# Recognition of TsaE by a helical minibinder

A methionine on the N-terminal helix of TsaE offered a flexible, nonpolar side chain around which a binder could pack. Beside this helix lay strands bearing both hydrophobic and charged residues. The target was the tRNA threonylcarbamoyladenosine biosynthesis protein TsaE from Verrucomicrobiae, and the starting binder had 63 residues in three helices.

Target sequence: MSGIRANVLATMMEARTWNIESVEAMEKLGEQLGQELSKSVVIALVGPLGAGKTHLTKGIARGLGFVGEVTSPTFSLVQEYHGGRLPLFHFDLYRLKSSAEVIAMGWDDFLDQRGVILAEWGDLFPELFDDDDRLIRIMVCEKGREVLYC

Starting binder: SFFREEMVELARMAAEFLKEYPEKEDAFKEAAEEIVENAEDPEEAIEQLLRLLREAIEEAESQ

In silico complex, binder last:
Amino acid sequence: MSGIRANVLATMMEARTWNIESVEAMEKLGEQLGQELSKSVVIALVGPLGAGKTHLTKGIARGLGFVGEVTSPTFSLVQEYHGGRLPLFHFDLYRLKSSAEVIAMGWDDFLDQRGVILAEWGDLFPELFDDDDRLIRIMVCEKGREVLYC
Amino acid sequence: SFFREEMVELARMAAEFLKEYPEKEDAFKEAAEEIVENAEDPEEAIEQLLRLLREAIEEAESQ
């Protein structure tokens, strides 16, 4: 069984979902996920504008043990959070025109730091991700949000 | 890649199924492993796994 077919199986069998009905619940989910992170990972964070991506990120940073303010990286393009169990590098790729621009801002240097990369709008540049990377998708539904981690 | 909508749908359906029917995980995994082993490519594997999930959900709900 090759790595491509093994990835489909692993993705399916390891997938988790939650129904989230408040900002507080989204932040608590993020905290749970952050507490589970024990090694370097790259996560694409995908969902429509206003879906709760920054709230989830606040939780993840808290779960990693970061103490301080977490703010949206919309204009800074990347925010770095140090001091927890792993550094957290929060990207917002929405305004970038190509994966070359992401690389030019230092994507590979952040990968080399072996922390947690959380890339909002990561689906805009799928070539930046490999088979071991993870996806969080936030979907808007009638009663709130559905979050998929796979 | 995991950005494909069919892969996202498969992952979401599997997560919901196994949350509702955790006792069926081993049997489902065994069937899924056989599908993945015999599929010609990832697209075929995803399609067959979606069919497996739909059938498993229907069977479980009829019990």

All structures were predicted, and every outcome was computed from their interfaces rather than measured. Substitutions always refer to the binder.

## Val8Ile and Glu16Arg

Val8Ile and Glu16Arg, both in the first helix, came out about level with the starting design in the prediction and were not kept. Ile8 retained valine's contact with target Arg137 and also reached Leu135. Arg16 turned a like-charge encounter with target Glu146 into a salt bridge. The binder's Lys19, however, lost a hydrogen bond to target Thr17, perhaps offsetting these gains.

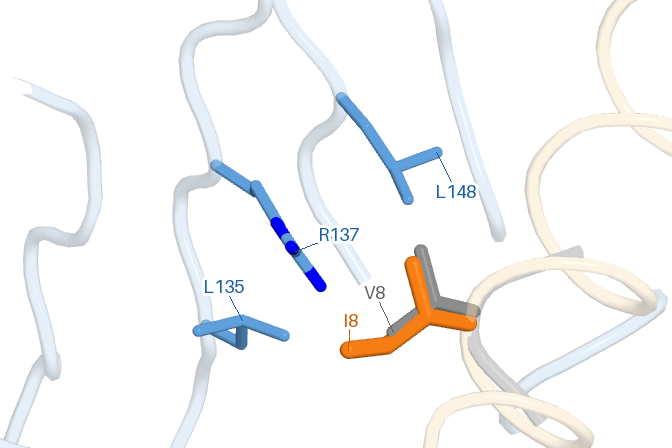
Val8Ile beside target Leu135, Arg137 and Leu148, with the old side chain gray, the new one orange and target residues blue. These views use one predicted model apiece and draw its polar contacts as dashes; some don't hold up in repeat predictions, and the text doesn't count them.

## Leu10His, Ala15Val, Glu25Pro and Phe28Leu

With Leu10His, Ala15Val, Glu25Pro and Phe28Leu, the design fell far behind in the prediction and had no reliable pose. Leu10 and Phe28 had packed against target Met12, and the binder's Ala15 against target Ala15, Arg16 and Thr17. Disturbed packing or a proline in the second helix could have been responsible.

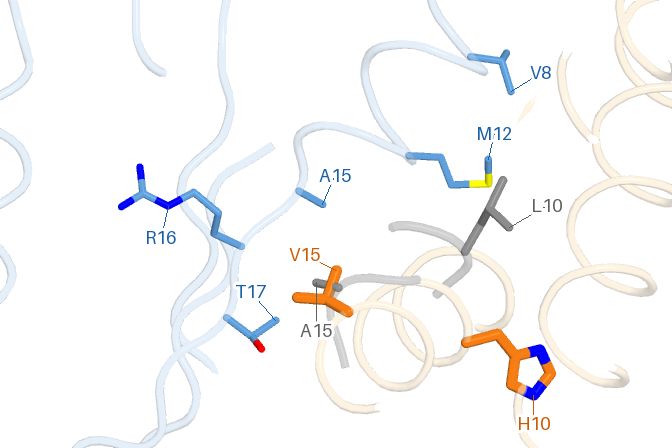
Ala15Val and Leu10His, laid onto the earlier pose, near target Met12, Ala15 and Thr17.

## Glu16Lys and Lys29Arg

Glu16Lys and Lys29Arg came out ahead in the prediction, giving a new best design so far. Lys16 replaced repulsion from target Glu146 with a salt bridge, while Arg29, in the second helix, kept lysine's packing on target Met13. Lys19 again lost a hydrogen bond to target Thr17. Charge pairing plausibly helped, but Arg16 had formed the same bridge without an overall gain.

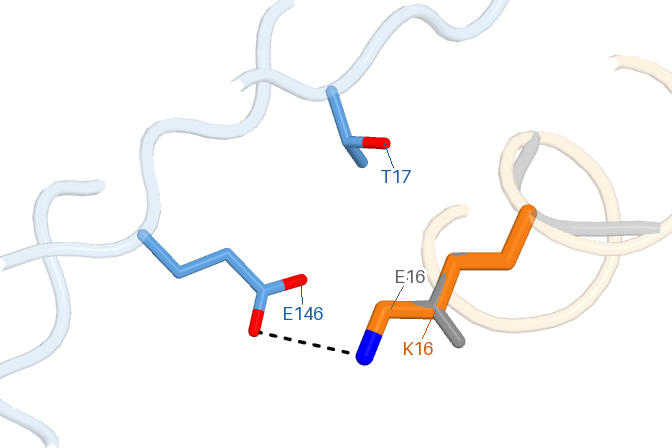
Glu16Lys with target Thr17 and Glu146.

## Phe2Arg and Leu49Phe

The prediction put Phe2Arg with Leu49Phe far behind the best design so far. In the N-terminal loop, Phe2 had rested on target Phe129, Asp133, Arg134 and Leu135. Arginine gained hydrogen bonds to target Thr11 and the Asp131 and Asp133 backbone, but left Phe129 and brought positive charge near Arg134, probably a poor exchange. In the third helix, Phe49 kept contact with target Met12 and added Val8.

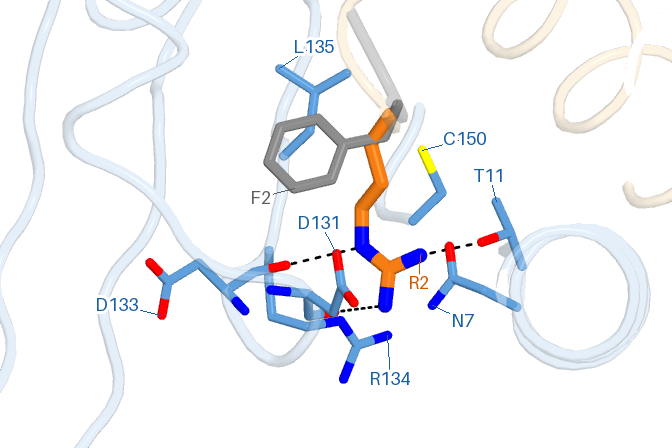
Phe2Arg among target Thr11, Asp131, Asp133, Arg134 and Leu135.

## Leu10Phe, Arg12Lys and Ile46Met

Leu10Phe, Arg12Lys and Ile46Met also finished far behind in the prediction. Lys12 preserved arginine's salt bridge to target Glu146 but lost its packing on Glu146 and Leu148. Phe10 reached target Leu9 as well as Met12, and Met46 traded target Val8 for Ile4. The pose shifted, suggesting that the new shapes fitted the original arrangement poorly.

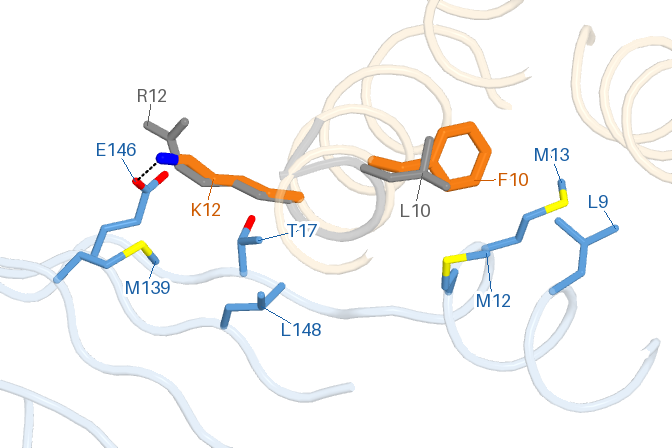
Arg12Lys and Leu10Phe with target Leu9, Met12, Met139, Glu146 and Leu148.

## Val8Ile, Ala31Lys, Ile35Val and Asn38Arg

Together, Val8Ile, Ala31Lys, Ile35Val and Asn38Arg moved ahead in the prediction and were carried forward. Ile8 again extended from target Arg137 to Leu135, a suitable neighbor for its extra carbon. The other positions, all in the second helix, made no lasting target contact before or after. Since Val8Ile had also appeared in a level design, the contacts did not fully explain the gain.

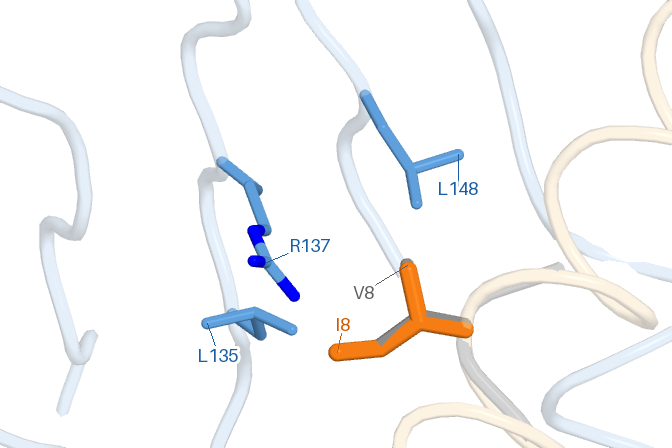
Val8Ile against target Leu135, Arg137 and Leu148.

## Glu5Arg, Phe28Trp and Val36Ile

The design carrying Glu5Arg, Phe28Trp and Val36Ile came out behind in the prediction. Reversing the charge at position 5 removed the salt bridge to target Arg137, a plausible cost. Trp28 still packed on target Met12 and Met13. Ile36 added contact with target Val8 but lost a backbone hydrogen bond to target Arg5.

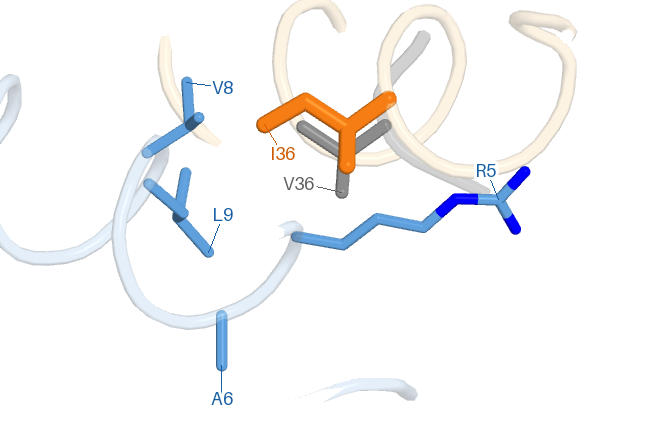
Val36Ile beside target Arg5, Val8 and Leu9.

## Phe2His, Leu10Gln and Glu37Leu

Phe2His, Leu10Gln and Glu37Leu left the design far behind in the prediction. His2 hydrogen-bonded to the backbone of target Asp131 and Asp133 but gave up Phe129, Arg134 and Leu135, while the binder's Phe3 lost target Gly122, Asp123 and Pro126. Gln10 placed a polar group by target Met12, and position 37 remained peripheral. Reduced nonpolar packing was a likely cause.

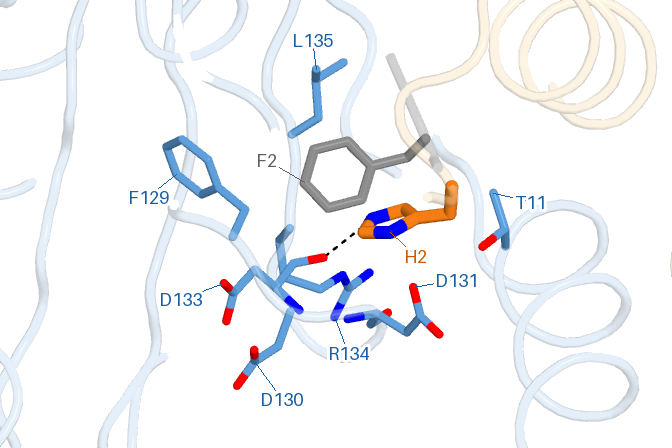
Phe2His near target Phe129, Asp131, Asp133 and Leu135.

## Ala32Ile and Glu37Ile

Ala32Ile and Glu37Ile came out far behind in the prediction. Ile32 packed on target Leu9 and Met12, which alanine had only grazed, and Ile37 made no steady contact. Meanwhile the binder's Met7 and Phe28 both lost target Met12. The added bulk may have displaced existing packing.

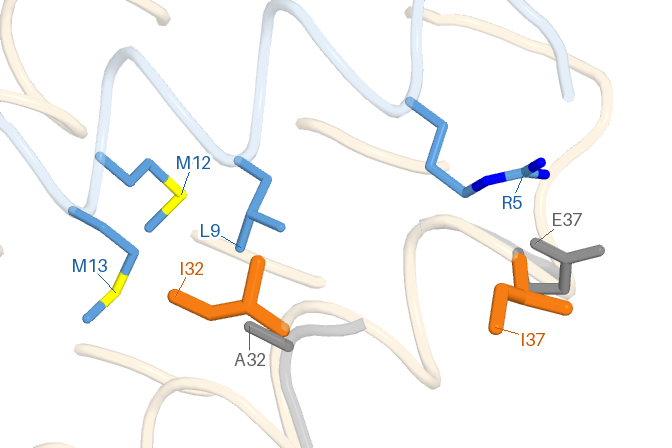
Ala32Ile and Glu37Ile with target Arg5, Leu9, Met12 and Met13.

## Met7Asn, Ala14Thr, Arg29Val and Ile46Gln

In the prediction, Met7Asn, Ala14Thr, Arg29Val and Ile46Gln ended far behind. Met7 had covered target Val8, Thr11 and Met12, whereas asparagine merely brushed Val8. Gln46 lost isoleucine's contact with that same valine. Thr14 and Val29 retained target Met12 and Met13, respectively. Polar amides probably made poor partners for this hydrophobic face of the target helix.

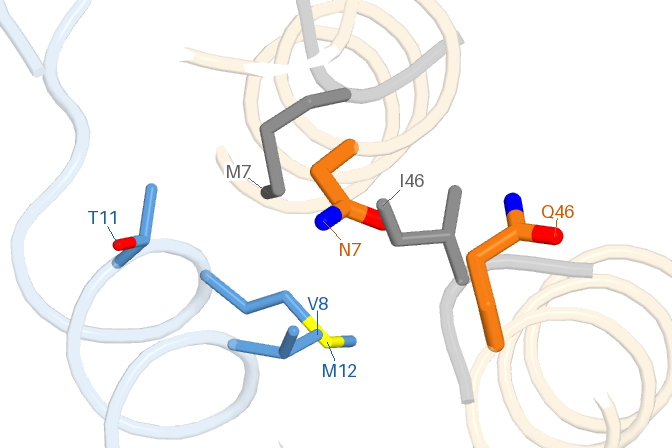
Met7Asn and Ile46Gln near target Val8, Thr11 and Met12.

## Ala15Phe and Ala45His

The pairing of Ala15Phe and Ala45His landed far behind in the prediction. Phe15 met the same target residues as alanine, and His45 gained contact with target Arg5. However, Lys19 lost its hydrogen bond to the target Thr17 backbone, and Val36 left target Leu9. The larger side chains may have held the surfaces apart.

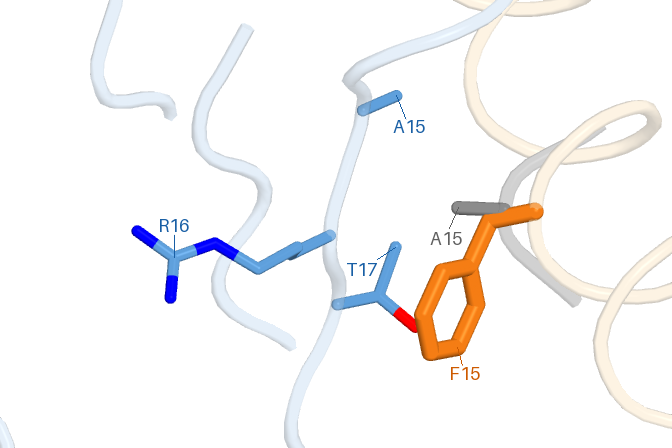
Ala15Phe against target Ala15, Arg16 and Thr17.

## Arg12Gln, Arg29Phe, Glu40Asp and Leu49Ser

Arg12Gln, Arg29Phe, Glu40Asp and Leu49Ser fell behind in the prediction. Gln12 reduced the salt bridge with target Glu146 to a hydrogen bond and left Met139, while Asp40 lost a backbone hydrogen bond to target Arg5. Phe29 added target Met12, and Ser49 still touched it, but the binder's Leu18 and Phe28 lost target Met13. Any of these losses could have contributed.

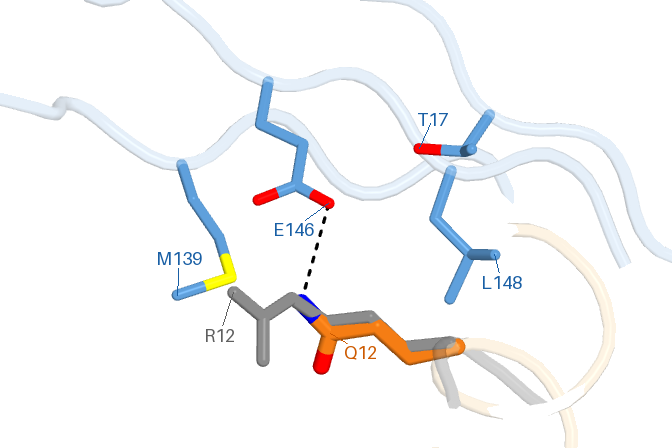
Arg12Gln with target Met139, Glu146 and Leu148.

## Phe3Leu, Glu6Asp, Lys16Arg and Pro42Ser

Phe3Leu, Glu6Asp, Lys16Arg and Pro42Ser ran about even with the best design so far in the prediction and were not adopted. Leu3 kept target Asp123 and Pro126 but gave up Ala44, Gly122, Phe129 and Leu135, suggesting that this ring was dispensable. Ser42 loosened the contact with target Ile4, Arg16 maintained the salt bridge, and position 6 stayed off the interface.

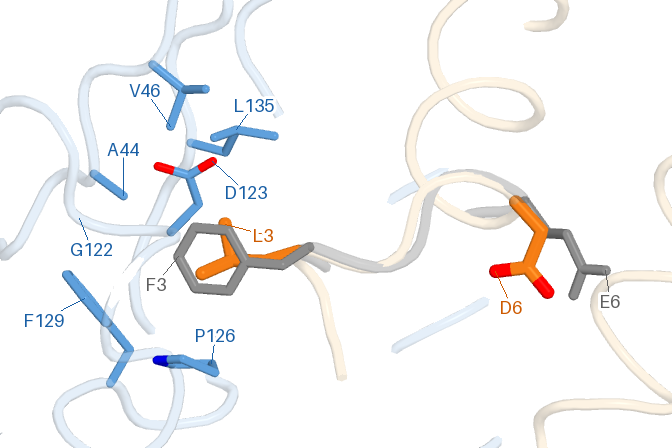
Phe3Leu and Glu6Asp with target Ala44, Asp123, Pro126 and Phe129.

## Lys16Arg and Glu20Arg

Lys16Arg with Glu20Arg likewise came out level in the prediction, leaving the best design so far unchanged. Position 20 had no steady target contact in either form. Arginine and lysine at position 16 both paired with target Glu146 and appeared interchangeable.

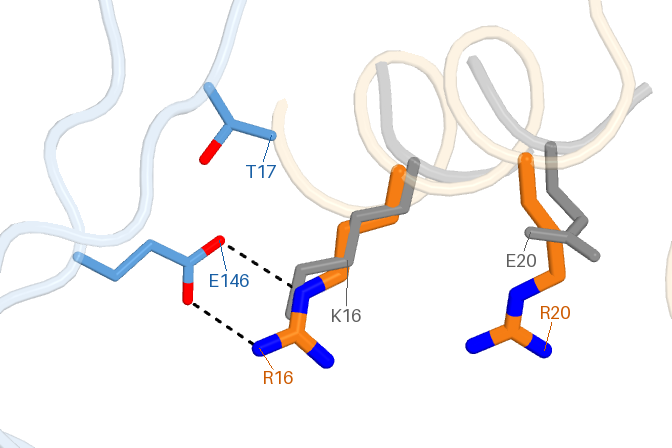
Lys16Arg and Glu20Arg with target Thr17 and Glu146.

## Ala11Glu and Ala45Leu

With Ala11Glu and Ala45Leu, the design dropped far behind in the prediction. Ala11 had nestled against target Leu148 and Cys150. Glutamate lost Leu148 and pressed on target Thr11, Met12 and Ala15, largely nonpolar surroundings that probably suited its charge poorly. Leu45 gained target Val8, but the salt bridge from Glu5 to target Arg137 disappeared.

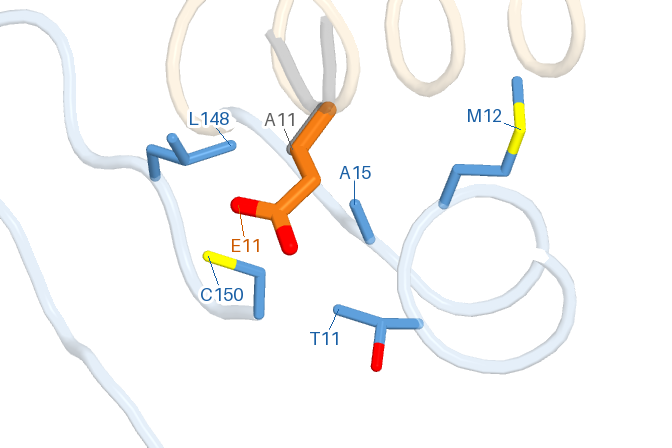
Ala11Glu among target Thr11, Met12, Ala15, Leu148 and Cys150.

## Phe3Lys, Met7Leu and Glu25Arg

Phe3Lys, Met7Leu and Glu25Arg came out ahead in the prediction and became part of the best design so far. Lys3 hydrogen-bonded to target Thr11 and the Asp131 and Asp133 backbone, while the binder's Phe2 took over target Ala44 and Pro126, which Phe3 had covered. Leu7 kept target Val8 and Thr11 but lost Met12. Arg25 hydrogen-bonded to the backbone of target Met13, which glutamate had only skimmed. The design may have benefited from adding polar contacts while keeping a ring on the hydrophobic patch.

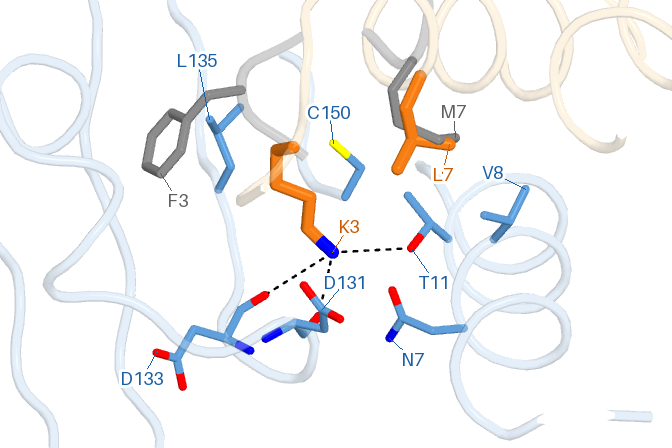
Phe3Lys and Met7Leu with target Val8, Thr11, Asp131, Asp133 and Leu135.

## Lys16Leu and Leu49His

The prediction placed Lys16Leu and Leu49His far behind, with no dependable pose. Leucine could not replace the salt bridge to target Glu146, and histidine put a polar ring where leucine had packed on target Met12. Their separate effects remained unknown.

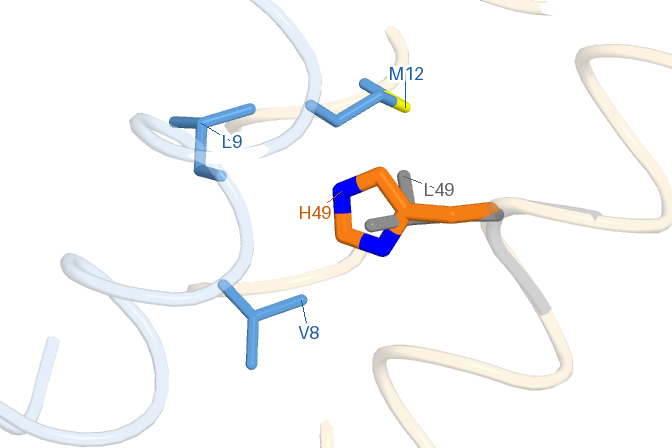
Leu49His, laid onto the earlier pose, near target Val8, Leu9 and Met12.

## Ser1His, Arg12Ile and Ala39Asp

Ser1His, Arg12Ile and Ala39Asp came out behind in the prediction. Ile12 preserved packing on target Met139 and Leu148 but lost the salt bridge to Glu146, the likeliest cost. His1, like serine, scarcely reached target Asp131, and Asp39 gained a backbone hydrogen bond to target Arg5.

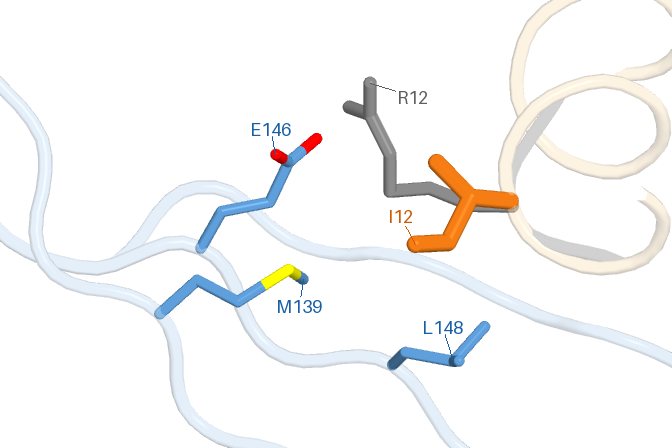
Arg12Ile beside target Met139, Glu146 and Leu148.

## The final design

The best design overall carried Phe3Lys, Met7Leu, Val8Ile, Glu16Lys, Glu25Arg, Lys29Arg, Ala31Lys, Ile35Val and Asn38Arg. It came out far ahead of the start in the prediction, with a confidently modelled interface.

Final binder: SFKREELIELARMAAKFLKEYPEKRDAFREKAEEVVERAEDPEEAIEQLLRLLREAIEEAESQ

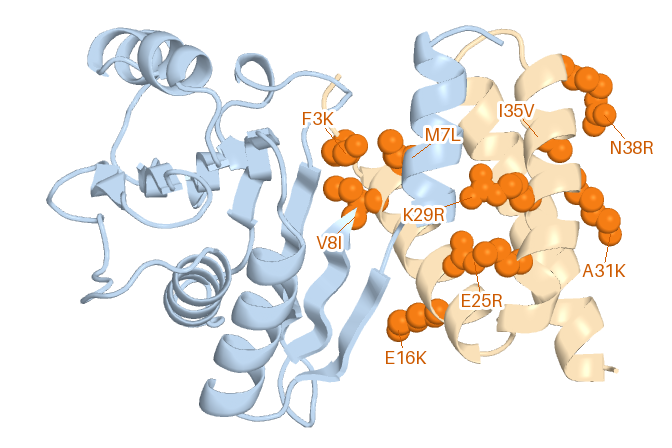
The final complex, with the target pale blue, the binder pale orange and side chains that differ from the start as orange spheres.

## What the target wanted from a binder

Substitutions were always combined, so preferences at single positions remained inferences. The predictions favored a nonpolar cradle for the target's N-terminal helix: binder Leu10, Ala14, Phe28 and Leu49 around Met12, and Leu7 and Ile46 against Val8. They also favored an aromatic ring at binder position 2, with the hydrogen-bonding lysine beside it at position 3, and small residues at positions 11, 15 and 32.

Along the target's strands, the predictions favored binder Ile8 on Leu135 and complementary charges: Glu5 opposite Arg137, and Arg12 with lysine or arginine at position 16 opposite Glu146. Arginine at position 12 supplied both charge and packing, and every design replacing it fell behind. The predictions argued against breaking these salt bridges, putting polar groups into the hydrophobic contacts, or enlarging the closely fitted alanines, even where a larger side chain gained contacts of its own.